An arginine, long and positively charged, stands out on one strand of this binding site, in the company of hydrophobic side chains from the sheet and nearby helices. It belongs to the target, an antibiotic biosynthesis monooxygenase from Actinomadura, and the sequence shown may be just one domain of that protein. The binder is a nanobody. All structures here are predicted, and effects on binding are computed from their interfaces rather than measured.

Target sequence: MQKINIVRYQARPERADENQRLIEDVMAELGRDDPGGVRYAAFRLDGDTFLHIVVSEDGRDVLPSVPAFQEFQRELGDRLVPGTLSRTPAAQVGAYGFAAAEAAATAG

Starting nanobody: QLQLVESGGGLVQAGGSMRLSCAASGSTGSYIMGWHRQAPGKQRELVAAIFSGFTLYDDSVKGRFTISRDNTKNTVYLQMNSLKVEDTAVYYCARARSLLSNFNYWGQGTQVTVSS

The two are predicted to dock like this:
Amino acid sequence: MQKINIVRYQARPERADENQRLIEDVMAELGRDDPGGVRYAAFRLDGDTFLHIVVSEDGRDVLPSVPAFQEFQRELGDRLVPGTLSRTPAAQVGAYGFAAAEAAATAG
Amino acid sequence: QLQLVESGGGLVQAGGSMRLSCAASGSTGSYIMGWHRQAPGKQRELVAAIFSGFTLYDDSVKGRFTISRDNTKNTVYLQMNSLKVEDTAVYYCARARSLLSNFNYWGQGTQVTVSS
């Protein structure tokens, strides 16, 4: 069964652009290596707030092994506004326009 | 093989305090360490976690509970103050490799019972 985690936090204003760049580096590395086993989206909201949605397949834990993700996480605690971090498990109730390769292949 | 062993649970009166300990057989310093709890008939829920010098808490325990870590002893603590009957649960220590990872290593749990 897939596990979904939703992580939300506000970055310190002076570190928010750095936080975004580190996330972009993660996405670029994932795009190049295409390891599978994870679906991952990240959003920057108003107020330097970031939202991560991570779907892990079959108990796989891909992101900690990705060097760019290790760099993103290295100083994450220093980039956060204290008290703003939340981490919530979730169930997917639907998706549209966020086509997964597996879901598209099954439907096609 | 990492093992997590909780201790310090028991019976306490409402308004009282209790400290839970989680002894790890290996290093916890580079990981996200968390306390979860499961009340009778409820799903297991994250109560507190600590990583990279930062902490997070469930809203229901903010101001009352404090998570801390002693890396020299590979031990994580949960200090619980101003306990309420609603805090009655089995408390589990857990480890994740990152903030975005699932918790993959779990202790056996320690019972905390808060009586009115």

Residues are numbered sequentially along each chain, not by an antibody scheme. At the start, most contacts come from the nanobody's third binding loop, CDR3, between Arg97 and Phe103, while CDR2 contributes Phe54 and Leu56. Each trial makes one mutation in the parent sequence, meaning the best design so far.

## Trial 1: I32L

I32L, in CDR1, is expected to enhance affinity. Ile32 has no consistent partner, whereas Leu32 rests against the target's Arg87. Binder Phe51 also gains target Leu76, and binder Leu56 gains target Ser86 and Arg87, although binder Phe103 lets go of that arginine. Moving the branch one carbon farther from the backbone may give a better fit against the arginine's hydrocarbon stem. Leu32 joins the parent sequence.

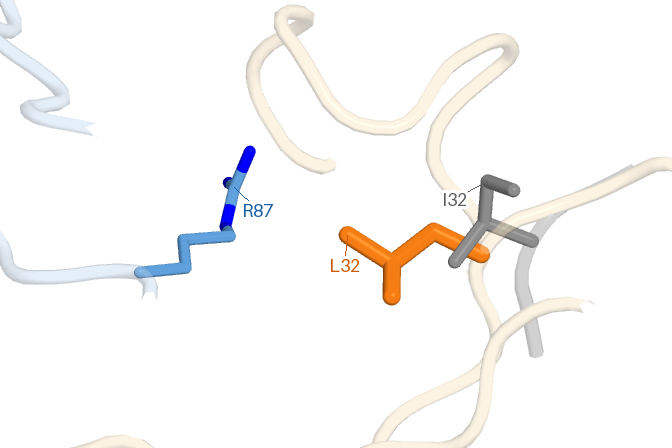
I32L beside target Arg87, with the old side chain in gray, the new one in orange and the target in blue. Only one of the repeated predictions is pictured each time, with dashes for its possible hydrogen bonds; some don't hold up in repeat predictions, and the text doesn't count them.

## Trial 2: F54L

With F54L in CDR2, the modelled interaction is essentially unchanged. Phe54 lies against the target's Gly77, Leu80 and Pro82, and leucine keeps all but the proline. Binder Leu56 also loses target Arg87. The aromatic ring seems dispensable, but with no gain the mutation is not kept.

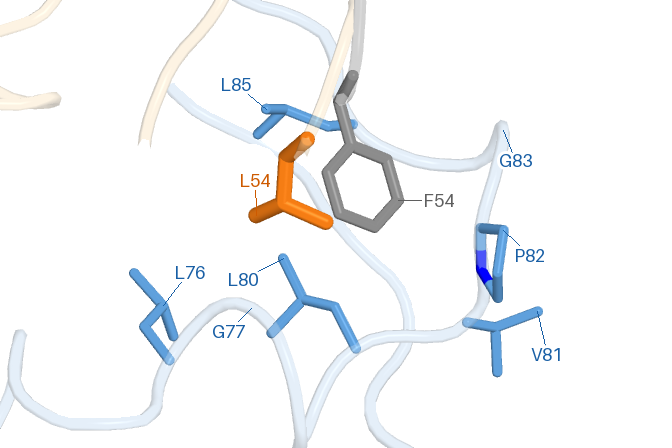
F54L near target Gly77, Leu80 and Pro82.

## Trial 3: S98L

The CDR3 mutation S98L is expected to hurt badly. Ser98 sits against the target's helical Phe69, and with leucine the nanobody cannot be placed reliably. There are no new contacts to interpret, though a bulkier side chain may simply lack room. Ser98 stays.

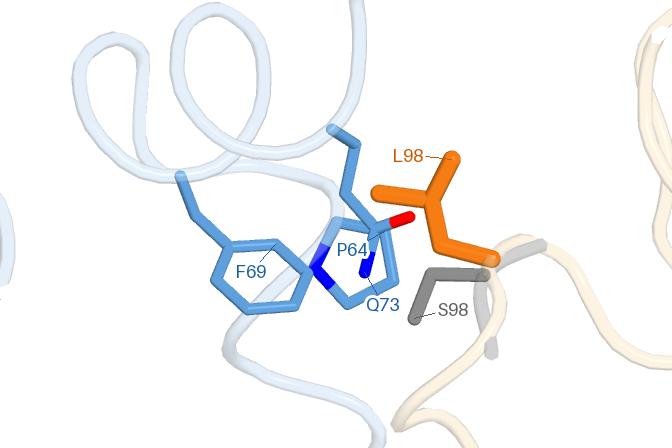
S98L with target Pro64, Phe69 and Gln73.

## Trial 4: R97D

The modelled interaction gets stronger with R97D, a charge reversal in CDR3. Both side chains touch target Pro64, and both residues hydrogen-bond through their backbone to target Gln73. Aspartate also brings a negative charge near target Asp61, which would normally be unfavorable.

The benefit may therefore lie in the neighbors. Binder Ser98 gains a hydrogen bond to target Gln73 and binder Asn102 gains one to target Ser56, while binder Ser101 trades its bond to Asp61 for simple contact. Asp97 is carried forward.

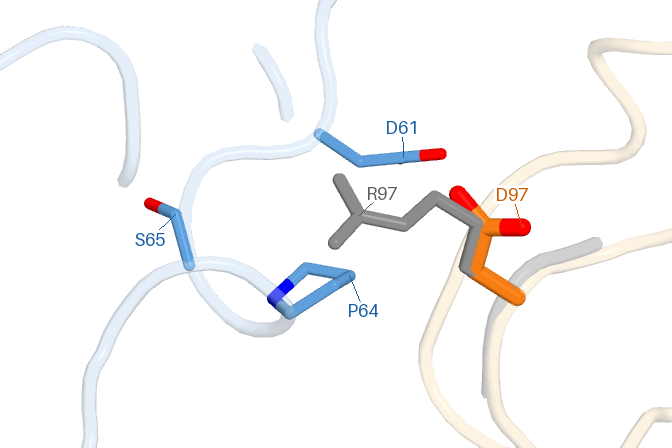
R97D alongside target Asp61, Pro64 and Ser65.

## Trial 5: N102S

N102S, also in CDR3, is expected to reduce affinity. Asn102 touches target Lys3 and hydrogen-bonds to target Asn5, Ser56 and Asp61. Serine keeps only Lys3 and Asn5. An amide can donate and accept hydrogen bonds in several directions, and the shorter hydroxyl probably cannot span this polar patch. The parent sequence keeps Asn102.

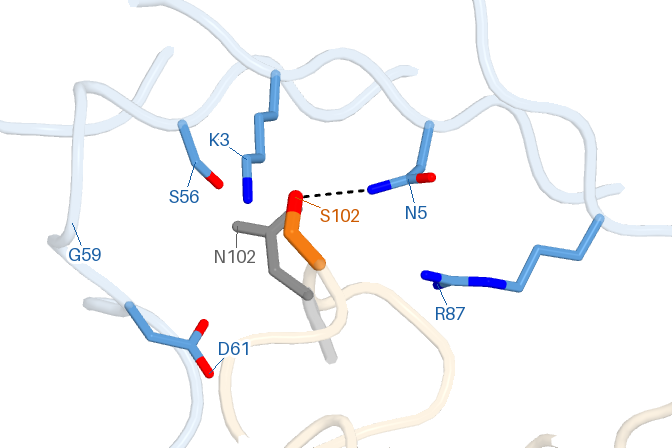
N102S among target Lys3, Asn5, Ser56 and Asp61.

## Trial 6: S101R

A large drop in affinity is predicted for S101R in CDR3. Ser101 touches target Asp61 and bonds through its backbone to target Arg87. Arginine might look like a natural partner for that aspartate, yet no trustworthy complex emerges. Its bulk may prevent the loop from seating, and the mutation is dropped.

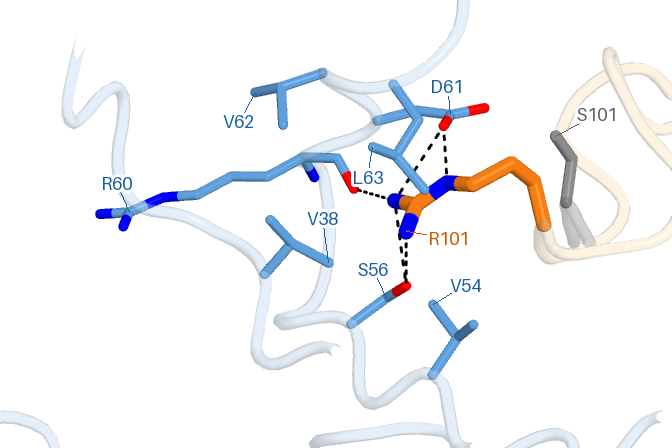
S101R with target Val54, Ser56, Asp61 and Leu63.

## Trial 7: F51H

F51H, in CDR2, makes the modelled interaction much weaker. Phe51 leans on target Leu76, whereas histidine leaves it and only grazes target Gln73. Other contacts shift in both directions. A smaller, more polar ring is probably a poor partner for the leucine, and Phe51 remains.

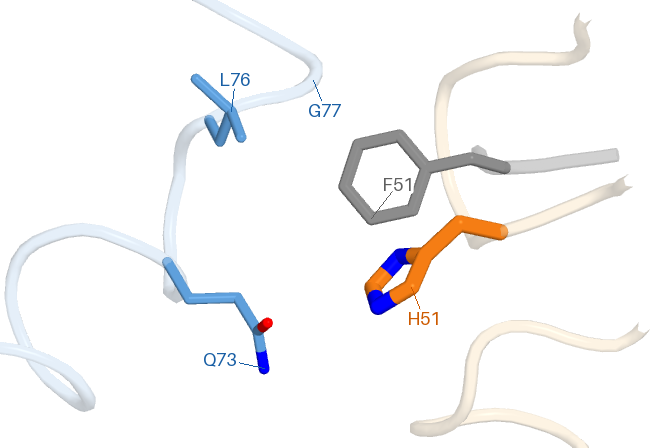
F51H next to target Gln73, Leu76 and Gly77.

## Trial 8: L99F

L99F in CDR3 is expected to hurt. Leu99 nestles among the target's Val7, Leu76 and Leu85. Phenylalanine keeps these and adds target Tyr9 and Gln73, but CDR2 contacts rearrange: binder Phe51, for example, exchanges Leu76 for Gln73. The larger ring may win its extra contacts at the expense of the surrounding fit. It is not adopted.

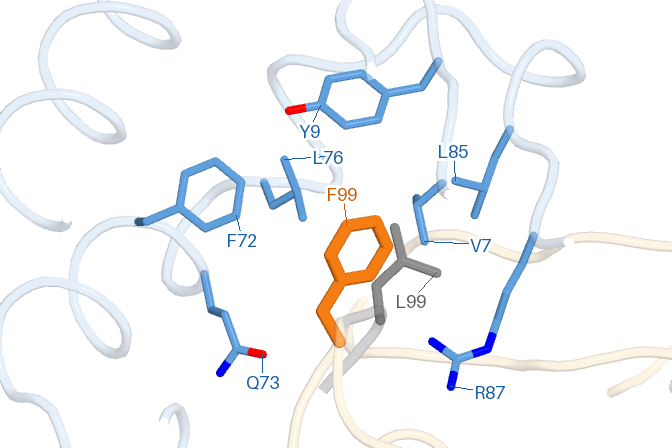
L99F amid target Val7, Tyr9, Gln73, Leu76 and Leu85.

## Trial 9: L100T

Affinity is expected to fall sharply with L100T in CDR3. Leu100 occupies a largely hydrophobic pocket formed by the target's Val7, Tyr40, His52, Val54 and Phe69. Threonine reaches the valines but none of the rings. A new backbone hydrogen bond to target Asn5 apparently cannot make up for an underfilled pocket, and leucine is retained.

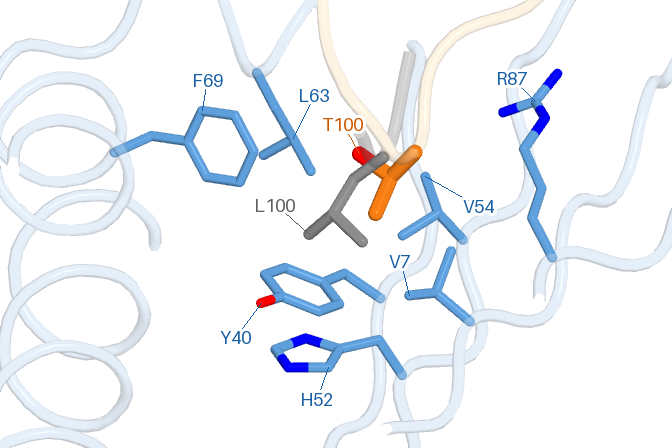
L100T with target Val7, Tyr40, His52, Val54 and Phe69.

## Trial 10: L100D

L100D is expected to reduce affinity greatly. Aspartate's backbone also bonds to target Asn5, but of leucine's pocket partners only Val54 and Phe69 remain. Although aspartate branches as leucine does, taking its charge out of water and into this setting is likely to be costly. The parent sequence is unchanged.

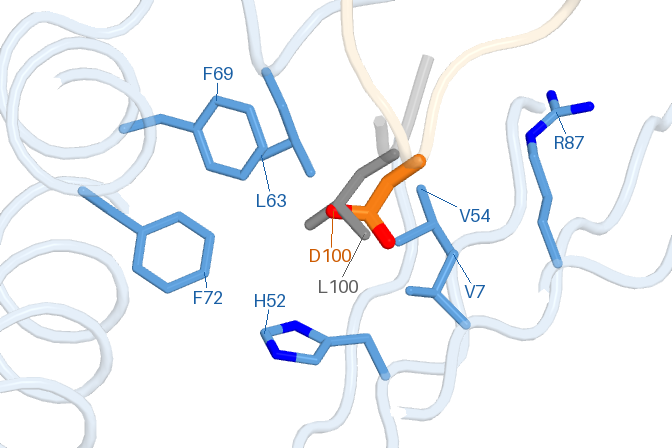
L100D near target Val7, His52, Val54 and Phe69.

## Trial 11: L99Y

The modelled interaction gets far weaker with L99Y. In place of leucine's contacts with target Val7, Leu76 and Leu85, there is no dependable binding arrangement. Tyrosine adds a hydroxyl to a ring that was already unfavorable here, so size and polarity may both count against it. Leu99 stays.

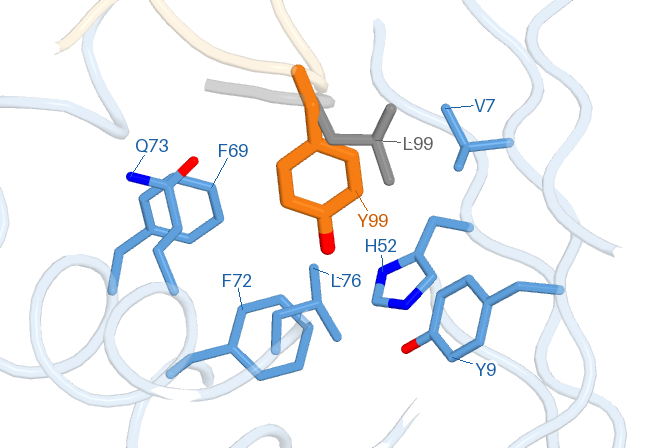
L99Y among target Val7, Tyr9, Phe72 and Leu76.

## Trial 12: L99K

L99K is expected to hurt severely. The prediction does not settle on a credible complex, so lysine's contacts are unknown. A charged tip plausibly has no good home among the nonpolar target side chains that surround the binder's Leu99. The mutation is discarded.

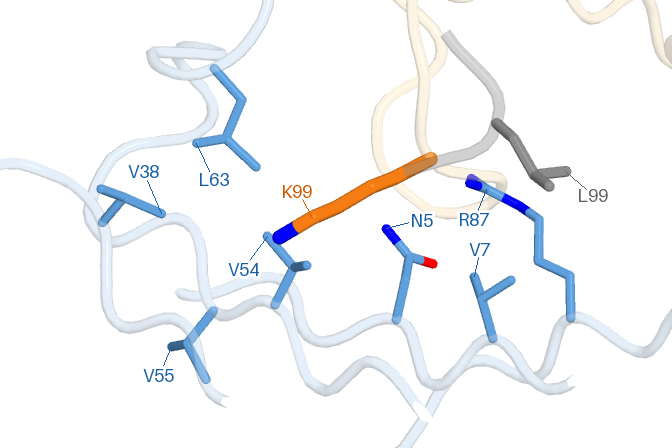
L99K laid onto the earlier design's pose, with target Asn5, Val7, Val54 and Leu63.

## Trial 13: F51L

Predicted affinity drops steeply with F51L in CDR2. Leucine meets target Gln73 instead of Leu76, and binder Leu56 loses target Ser86 and Arg87. Since histidine also gave up Leu76, the position seems to need phenylalanine's combination of reach and hydrophobic surface. Phe51 is kept.

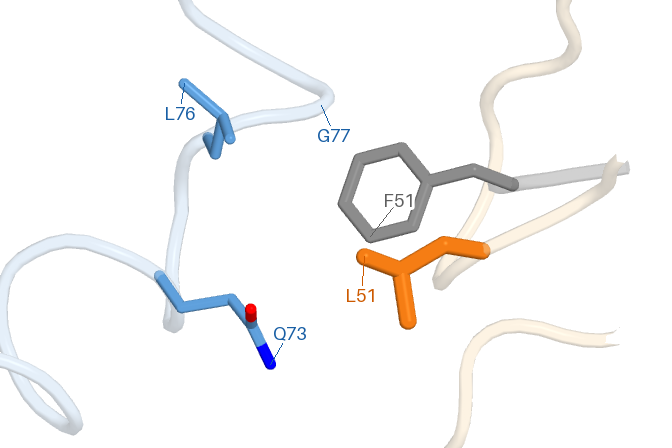
F51L beside target Gln73, Leu76 and Gly77.

## Trial 14: N102Q

N102Q weakens the modelled interaction. Glutamine retains the contact with target Lys3 and the hydrogen bond to target Ser56, but loses the bonds to target Asn5 and Asp61. The amide is the same, only one carbon farther out. Together with the serine result, this suggests that both length and chemistry matter, and Asn102 remains.

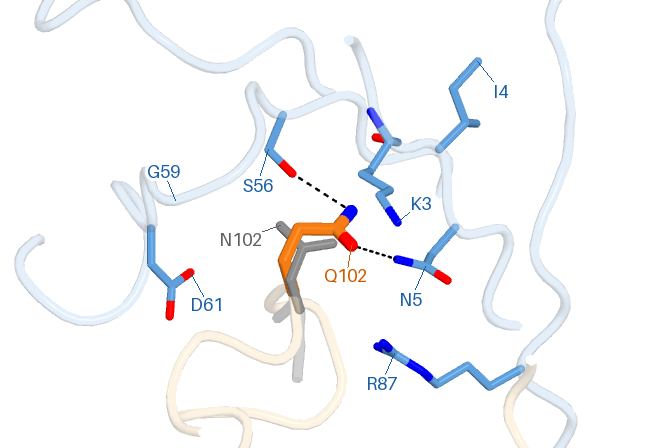
N102Q with target Lys3, Asn5, Ser56 and Asp61.

## Trial 15: L100I

L100I is expected to hurt a great deal. Isoleucine touches every pocket residue that leucine does and adds target Leu63, so its own contacts do not explain the result. Binder Ser101 and Asn102 no longer lie against target Asp61, and binder Asn104 loses its bond to the backbone of target Gly59. Branching next to the backbone may disturb the loop. Leu100 stays in the parent sequence.

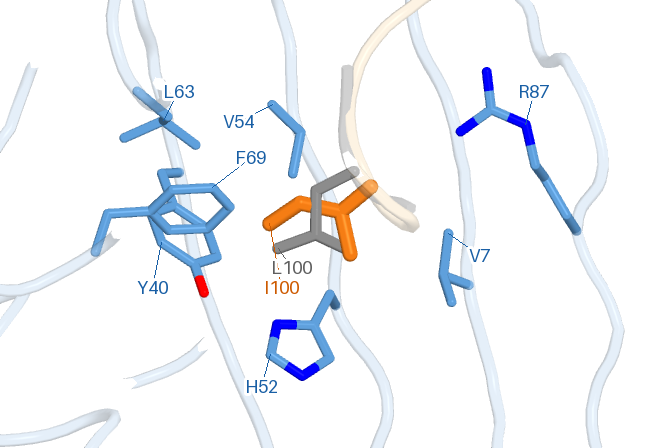
L100I amid target Val7, Tyr40, His52, Val54, Leu63 and Phe69.

## Trial 16: S52T

In CDR2, S52T is expected to reduce affinity. Serine and threonine both merely brush target Gly77, and the only contact lost is between binder Leu56 and target Arg87. The added methyl may crowd the loop, but the contacts offer little explanation. Threonine is not kept.

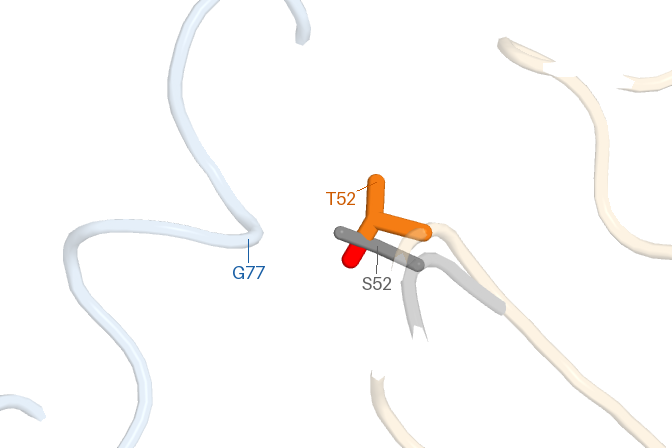
S52T near target Gly77.

## Trial 17: F54Q

F54Q in CDR2 is expected to help. Like leucine earlier, glutamine keeps target Gly77 and Leu80 and gives up Pro82, but it also hydrogen-bonds to the backbone of Gly77. That bond may be what separates the two replacements.

Elsewhere, binder Phe51 and Leu99 gain target Gln73 and binder Leu100 gains target Leu63, while some packing against target Asp61 and Arg87 is lost. Gln54 enters the parent sequence.

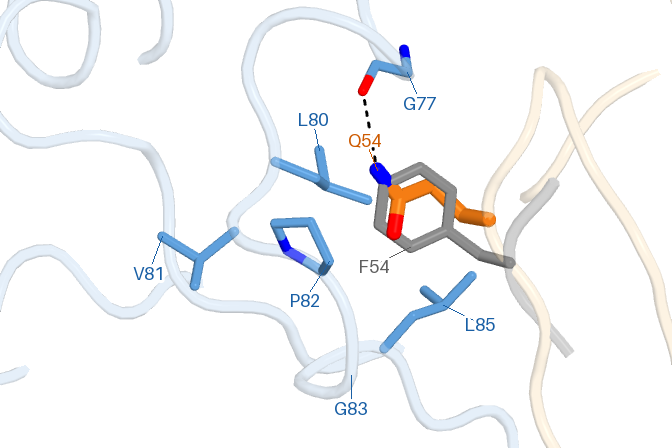
F54Q alongside target Gly77, Leu80 and Pro82.

## Trial 18: S101H

The modelled interaction becomes much weaker with S101H. Histidine preserves serine's backbone bond to target Arg87 and adds contacts with target Asp61, Leu63, Pro64 and Phe69. However, binder Leu100 loses Leu63, and binder Leu99 loses its backbone bond to target Gln73. As with arginine, a large side chain here may unseat its neighbors. Ser101 is retained.

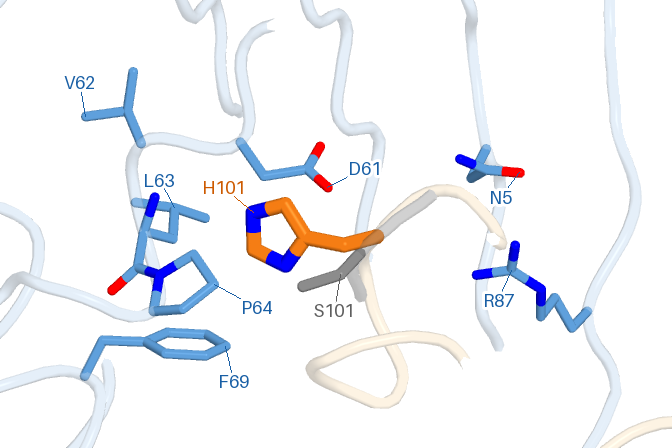
S101H with target Asp61, Leu63, Pro64, Phe69 and Arg87.

## Trial 19: S52G

S52G is expected to make little difference. Glycine, like serine, only skims target Gly77, and no other contacts change. The position appears to tolerate losing its side chain better than gaining a branch. The parent sequence keeps Ser52.

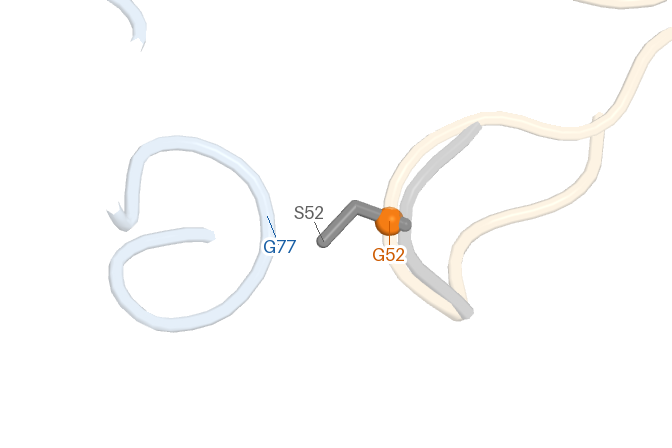
S52G beside target Gly77.

## The final design and what the target favors

The best design carries I32L, F54Q and R97D. It is predicted to bind far better than the starting nanobody, and its interface is modelled with confidence.

Final nanobody: QLQLVESGGGLVQAGGSMRLSCAASGSTGSYLMGWHRQAPGKQRELVAAIFSGQTLYDDSVKGRFTISRDNTKNTVYLQMNSLKVEDTAVYYCARADSLLSNFNYWGQGTQVTVSS

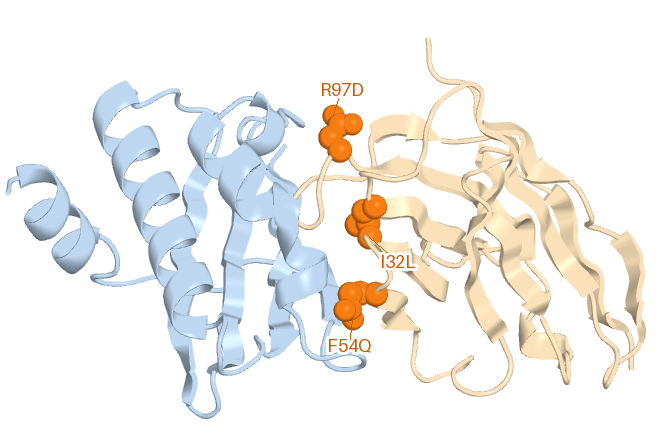
The whole final complex, with the target in pale blue, the binder in pale orange and the side chains that differ from the start as orange spheres.

The predictions favor a binder anchored by CDR3 leucines. Leu100 fills the target pocket of Val7, Tyr40, His52, Val54, Leu63 and Phe69, while Leu99 covers target Val7, Leu76 and Leu85. On either side, they favor the small Ser98 and Ser101, followed by Asn102, whose amide reaches target Asn5, Ser56 and Asp61. In CDR2, Phe51 supplies a large hydrophobic ring against target Leu76.

The predicted gains come from around this core: leucine at binder position 32 against target Arg87, glutamine at 54 bonding to the backbone of target Gly77, and aspartate at 97, which may act through its neighbors.

On the binder, the predictions argue against bulk at 98 or 101, aromatic rings or lysine at 99, polar or beta-branched residues at 100, a shorter or longer side chain at 102, smaller residues at 51, and threonine at 52. At this site, they favor side chains that fit without disturbing their neighbors over those that simply touch more of the target.